The surface this binder covered was mostly helical, with a stretch of aromatic and aliphatic side chains, a few positive charges alongside, and an acidic patch running into a loop. It belongs to a hemerythrin HHE cation binding domain-containing protein from Sphingobacterium. Every structure and outcome described here was predicted by a model, and none was tested in the lab.

Target sequence: MPLISKQREVQIHLSSMYDNLQTSIEKMKKELKTHRSEYEDACHLHIKSGFQMEKLWLRADQNYQNKFREFETHCFLLDILTDYRDEEGNFIHLEEFILTLETLLQQFVRQEAYETCAVIKKWHDHVSSNLFINR

Starting binder: GLTRRERRAQARERGRARAERLLERLLRELGERVEEAIREFRGILSPAELQALVDFMIEFGLRLITFDVTFADYDEVL

The 78-residue minibinder used two helices. Helix 1 presented arginines to the acidic patch, while helix 2 lay along the hydrophobic stretch. Each mutant carried one substitution and was compared with the template, meaning the best design up to that point.

The first mutant changed Asp68 to Arg in binder helix 2, where the aspartate had formed a salt bridge with target Arg36. This variant was predicted to perform far worse than the template. It could not be placed on the target with confidence, so its contacts were unknown. Most likely, facing one arginine with another turned attraction into repulsion.

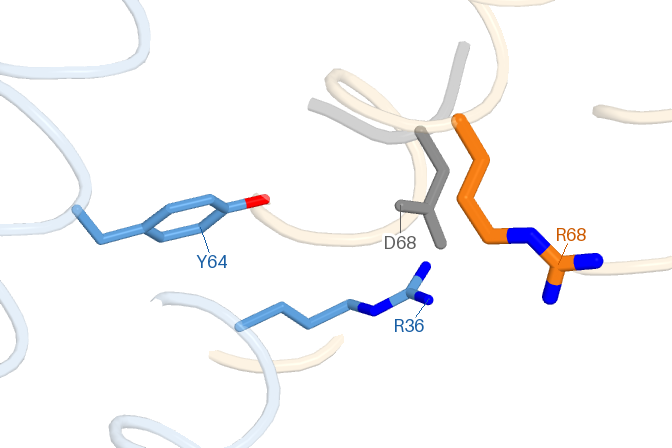
Asp68 to Arg, with the old side chain in gray, the new one in orange, and target Arg36 and Tyr64 in blue. Each close-up shows one of several predicted models, with close polar atoms joined by dashes; the text counts only contacts that most of the models share.

Leu64 to Ile altered a helix 2 residue that rested against target Arg36, Tyr39 and Glu40. Predicted binding stayed about level, and the template was kept. Isoleucine held on to target Arg36 and Tyr39 and traded Glu40 for Tyr64, suggesting that the site could accept either shape of a medium-sized hydrophobic side chain.

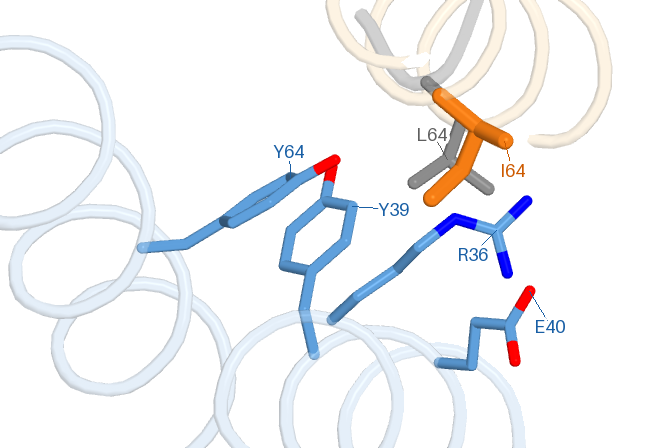
Leu64 to Ile among target Arg36, Tyr39, Glu40 and Tyr64.

In helix 1, Arg4 to His replaced a residue that hydrogen-bonded to the backbone of target Thr82 and Arg85. The substitution was predicted to favor complex formation, and this mutant became the template. Histidine kept both partners and also bonded to the backbone of target Asp83. Its compact ring may have fitted this junction of helix and loop better than a long, flexible arginine.

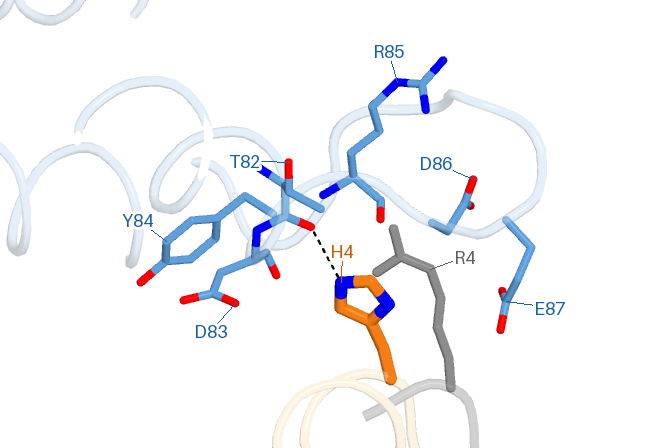
Arg4 to His beside the target segment from Thr82 to Glu87.

Phe60 to Ser removed a helix 2 ring that lay against target Tyr39, Glu40, Cys43 and His44. In the model, the variant looked like neither a better nor a worse binder, and it was not adopted. Serine still touched target Tyr39 and Cys43. The ring's wider reach apparently added little, a reminder that a residue can touch a lot of surface without being essential.

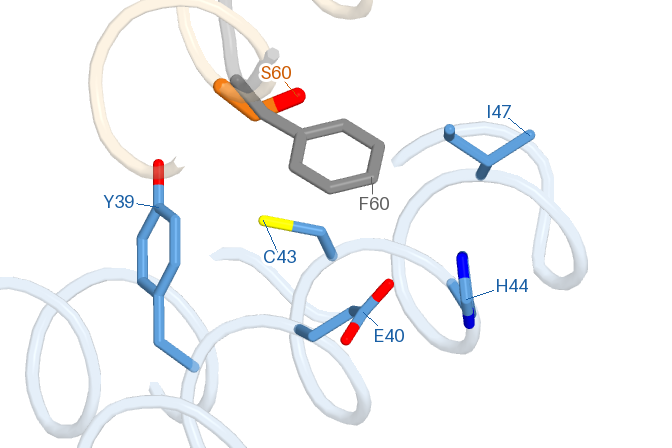
Phe60 to Ser with target Tyr39, Glu40, Cys43, His44 and Ile47.

Leu53 to Glu put a charge where binder helix 2 had leaned on target Ile47. Built into the template, it greatly loosened predicted binding and was dropped. The glutamate hydrogen-bonded to target His46 and touched Phe51, while binder Phe60 lost its contact with target Tyr39. The hydrogen bond probably could not repay the cost of drawing a carboxylate out of water into hydrophobic surroundings.

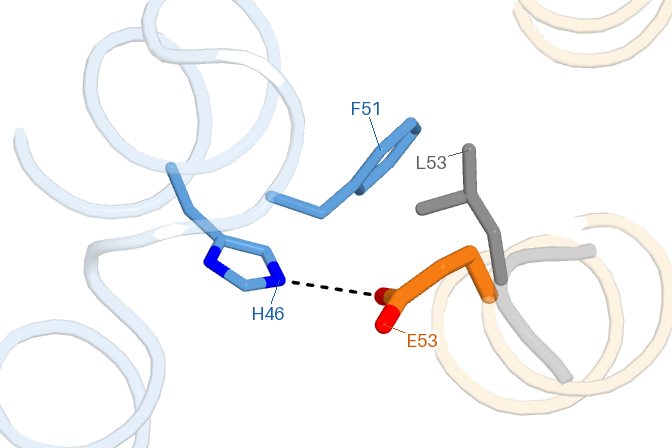
Leu53 to Glu near target His46 and Phe51, with the old binder overlaid on the new pose.

Arg12 to Tyr changed a helix 1 residue that formed salt bridges with target Asp79 and Asp83. Against the target, this variant was predicted to do far worse than the template. Tyrosine found no lasting partner, and a new contact between binder Phe71 and target Phe68 did not compensate. The paired aspartates seemed to need a positive charge opposite them, which a neutral ring could not supply.

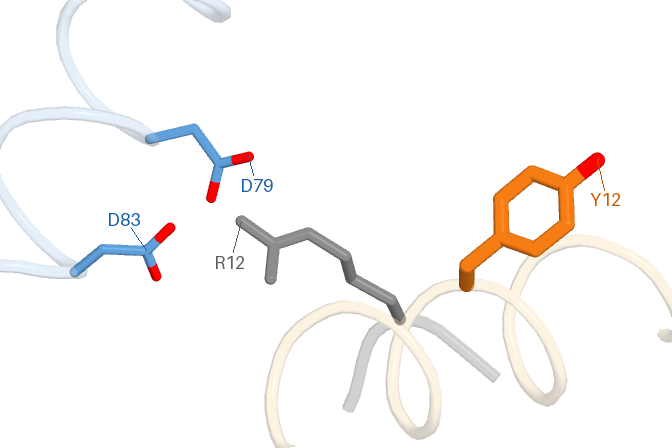
Arg12 to Tyr opposite target Asp79 and Asp83.

Asp68 to Ser returned to the binder's salt bridge with target Arg36. Computed binding dropped, so the template stood. Serine still reached the arginine through a hydrogen bond, but a neutral hydroxyl was presumably a weaker partner than a carboxylate. The loss was milder than with arginine here, as would be expected from removing a charge instead of reversing it.

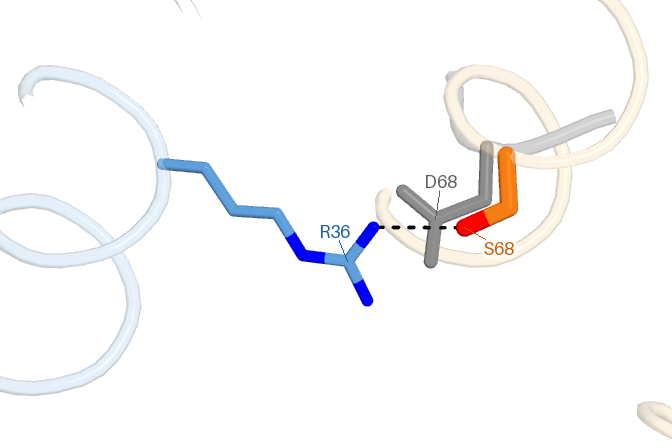
Asp68 to Ser next to target Arg36.

Phe67 to Val shrank a helix 2 side chain that sat against target Tyr64 and Phe68. The modelling indicated that this strongly favored complex formation, and the mutant became the template, now carrying both His4 and Val67. Valine touched the same two rings. Elsewhere, binder Thr66 gained contact with target Phe68 and binder Tyr74 with target Asp79, while binder Asp75 lost its salt bridge to target Lys29. Phenylalanine may have been too bulky, with valine letting the helix settle more comfortably onto the surface.

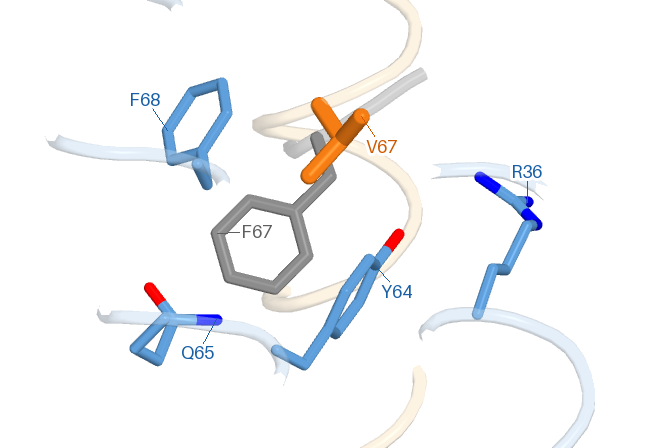
Phe67 to Val with target Arg36, Tyr64, Gln65 and Phe68.

One turn along the binder helix, Phe71 to Glu replaced a ring that contacted target Lys29, Leu32 and the target's own Phe71. The variant looked about as good a binder as the template in the prediction and was not carried forward. Glutamate kept only the contact with target Phe71, but the bridge between binder Asp75 and target Lys29 returned. That regained pairing may have offset the lost packing.

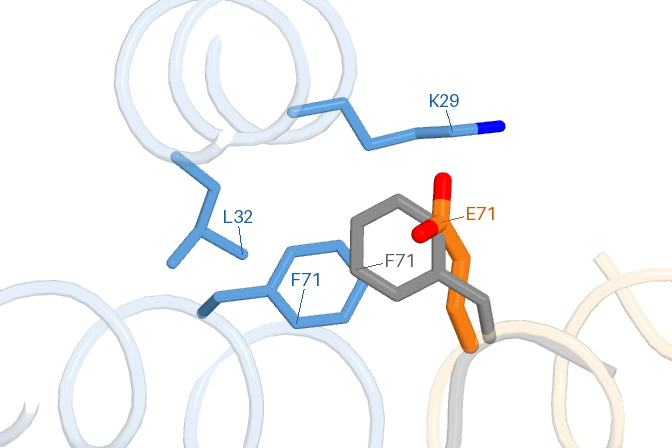
Binder Phe71 to Glu near target Lys29, Leu32 and Phe71.

Asp68 to Asn swapped the binder carboxylate facing target Arg36 for an amide of nearly the same shape. Introduced into the template, it sharply loosened predicted binding, and no reliable arrangement of the complex emerged. Like arginine and serine, asparagine lacks the negative charge, which points to charge as the feature that mattered. The contacts did not explain why it cost more than serine, though the two were made in different templates.

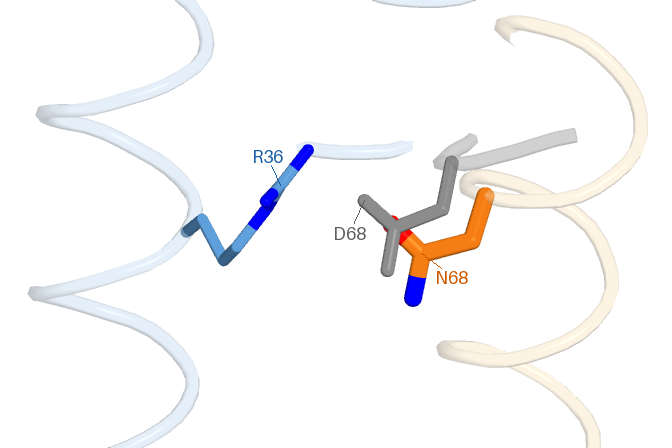
Asp68 to Asn with target Arg36.

Ala52 to Trp placed a large ring at a helix 2 position that had only grazed target Phe51. This variant was predicted to perform worse than the template and was set aside. Tryptophan did make fuller contact with that phenylalanine, so the contacts alone did not account for the loss. Its bulk may have been awkward at the edge of the interface.

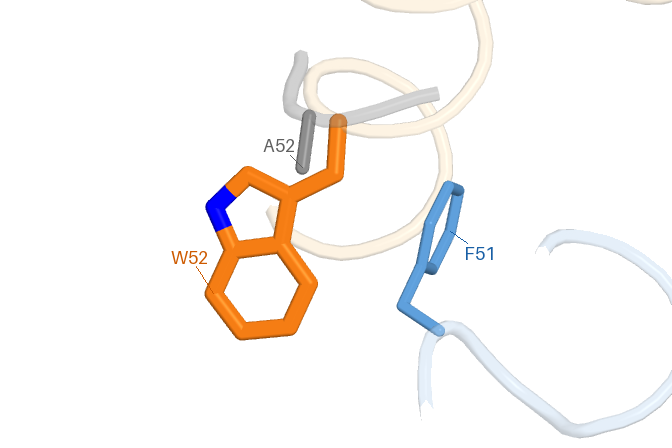
Ala52 to Trp beside target Phe51.

Ala52 to Gln gave the same binder position, with its faint contact to target Phe51, a slimmer polar side chain. Modelled binding held roughly level, and alanine stayed. Glutamine also lay against the target ring. Taken together, the two mutants suggested that extra contact here brought no net benefit, although a flexible side chain was tolerated.

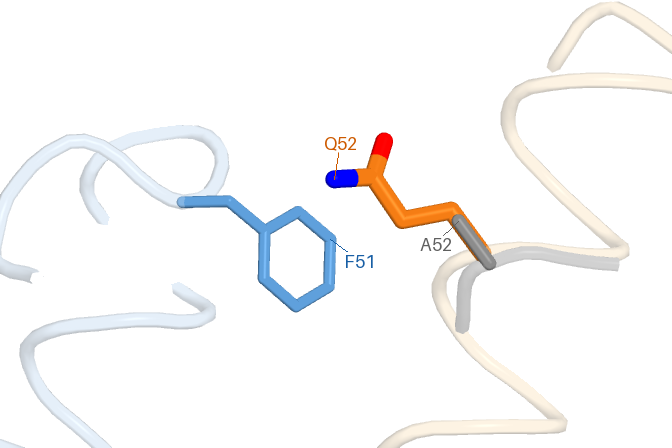
Ala52 to Gln beside target Phe51.

His4 to Lys revisited the helix 1 residue bonded to the backbone of target Thr82, Asp83 and Arg85. It was predicted to leave complex formation essentially unaffected, and histidine remained. Lysine bonded only to target Thr82 and Arg85, just as arginine had. Because a long, flexible residue without the Asp83 bond matched histidine, neither that bond nor compactness readily explained histidine's advantage over arginine.

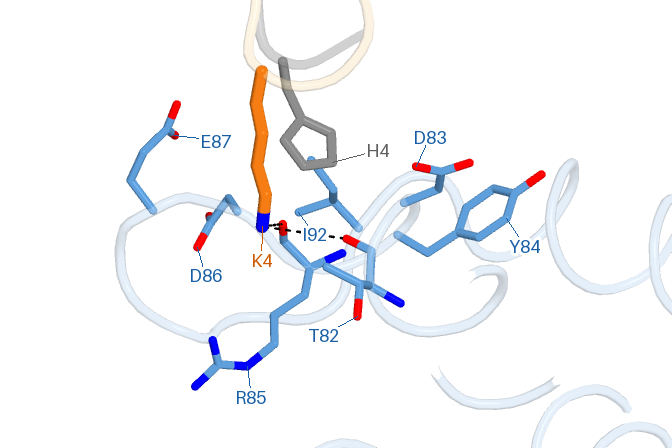
His4 to Lys with target Thr82 through Glu87 and Ile92.

Next door, Arg5 to Ser removed a binder salt bridge to target Glu96. The computed result looked neither better nor worse than the template, which was retained. Serine made no persistent contact with the target. The bridge was apparently dispensable, perhaps because water competes well for exposed charges.

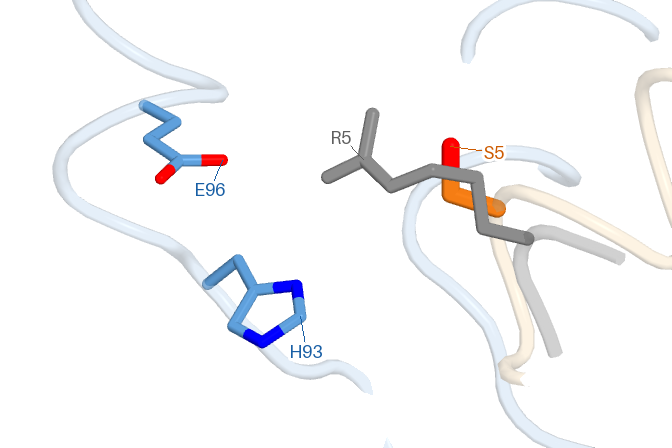
Arg5 to Ser near target His93 and Glu96.

Glu59 to Asp shortened an acidic helix 2 residue that just brushed target Tyr39 and Trp57. Placed in the template, it roughly preserved predicted binding and was not adopted. Aspartate kept only a glancing contact with target Tyr39, consistent with a position that contributed little in either form.

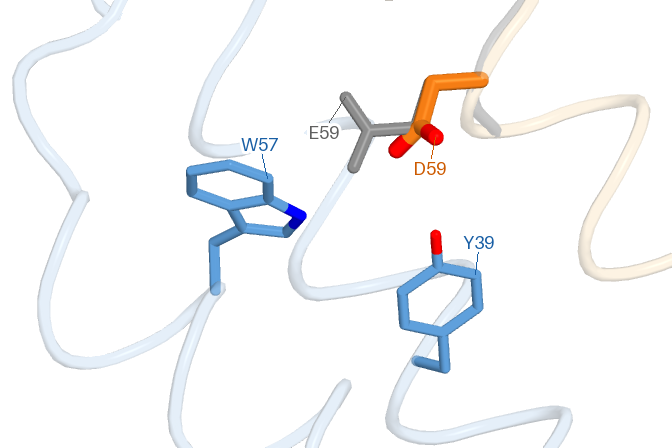
Glu59 to Asp with target Tyr39 and Trp57.

Leu78 to Trp enlarged the binder's C-terminal loop residue, which nestled against target Cys75, Leu78 and Asp79. Against the target, the variant was predicted to fare worse than the template, so leucine stayed. Tryptophan touched the same residues, but binder Tyr74 lost its contact with target Asp79. The larger ring may have crowded its neighbor without finding any new partner.

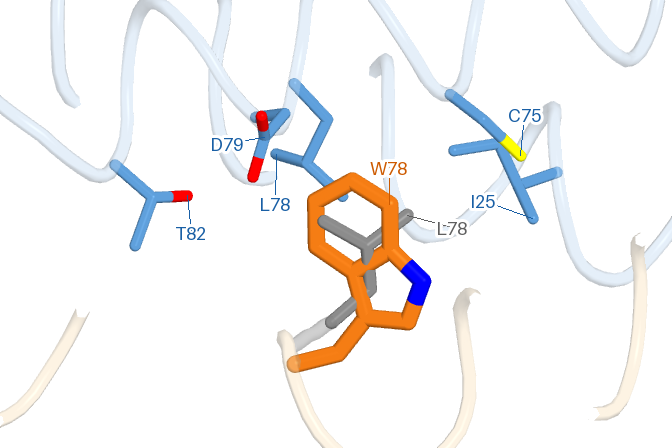
Binder Leu78 to Trp among target Ile25, Cys75, Leu78, Asp79 and Thr82.

Arg7 to Lys changed a helix 1 residue that both lay against target Glu87 and formed a salt bridge with it. Predicted binding stayed about level, leaving the template unchanged. Lysine kept the bridge without the packing, which suggested that either positive side chain could serve.

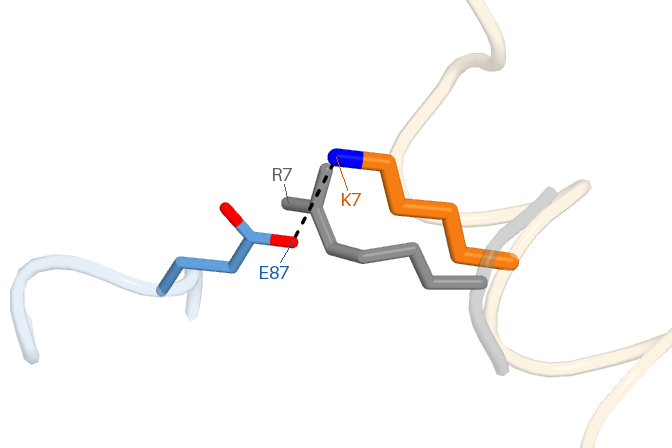
Arg7 to Lys opposite target Glu87.

The best design overall combined Arg4 to His with Phe67 to Val. It was predicted to bind far better than the starting design, and its interface was modelled with confidence.

Final binder: GLTHRERRAQARERGRARAERLLERLLRELGERVEEAIREFRGILSPAELQALVDFMIEFGLRLITVDVTFADYDEVL

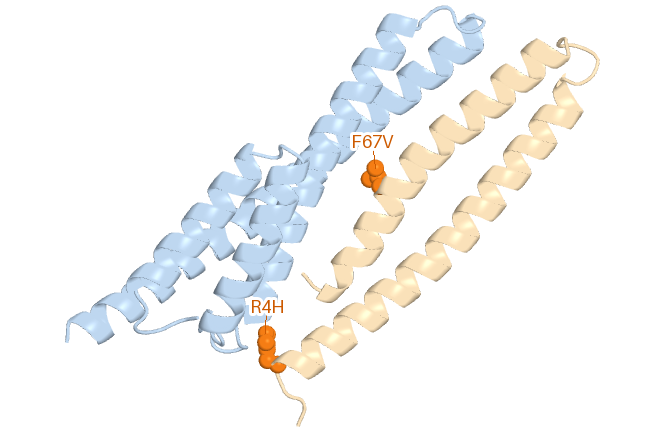
The whole final complex, with the target in pale blue, the binder in pale orange, and binder His4 and Val67 as orange spheres.

For a binder to this target, the predictions favor matched charges at two places: aspartate at binder position 68 facing target Arg36, and arginine at position 12 facing target Asp79 and Asp83. Binder Arg8 bridged the same acidic pair but was never varied. At binder position 4, against the target backbone, histidine did better than arginine and lysine did about as well as histidine. Position 7 accepted arginine or lysine.

Along the hydrophobic stretch, the predictions favor modest aliphatic side chains on the binder: valine at 67 against target Tyr64 and Phe68, leucine at 53 and 78, and leucine or isoleucine at 64. Binder Phe56 made broad contact, though its importance went untested, and positions 5, 59, 60 and 71 each tolerated the one substitution tried. The changes to avoid are losing the charge at 12 or 68, putting an acid at 53, and adding bulk with phenylalanine at 67 or tryptophan at 52 or 78.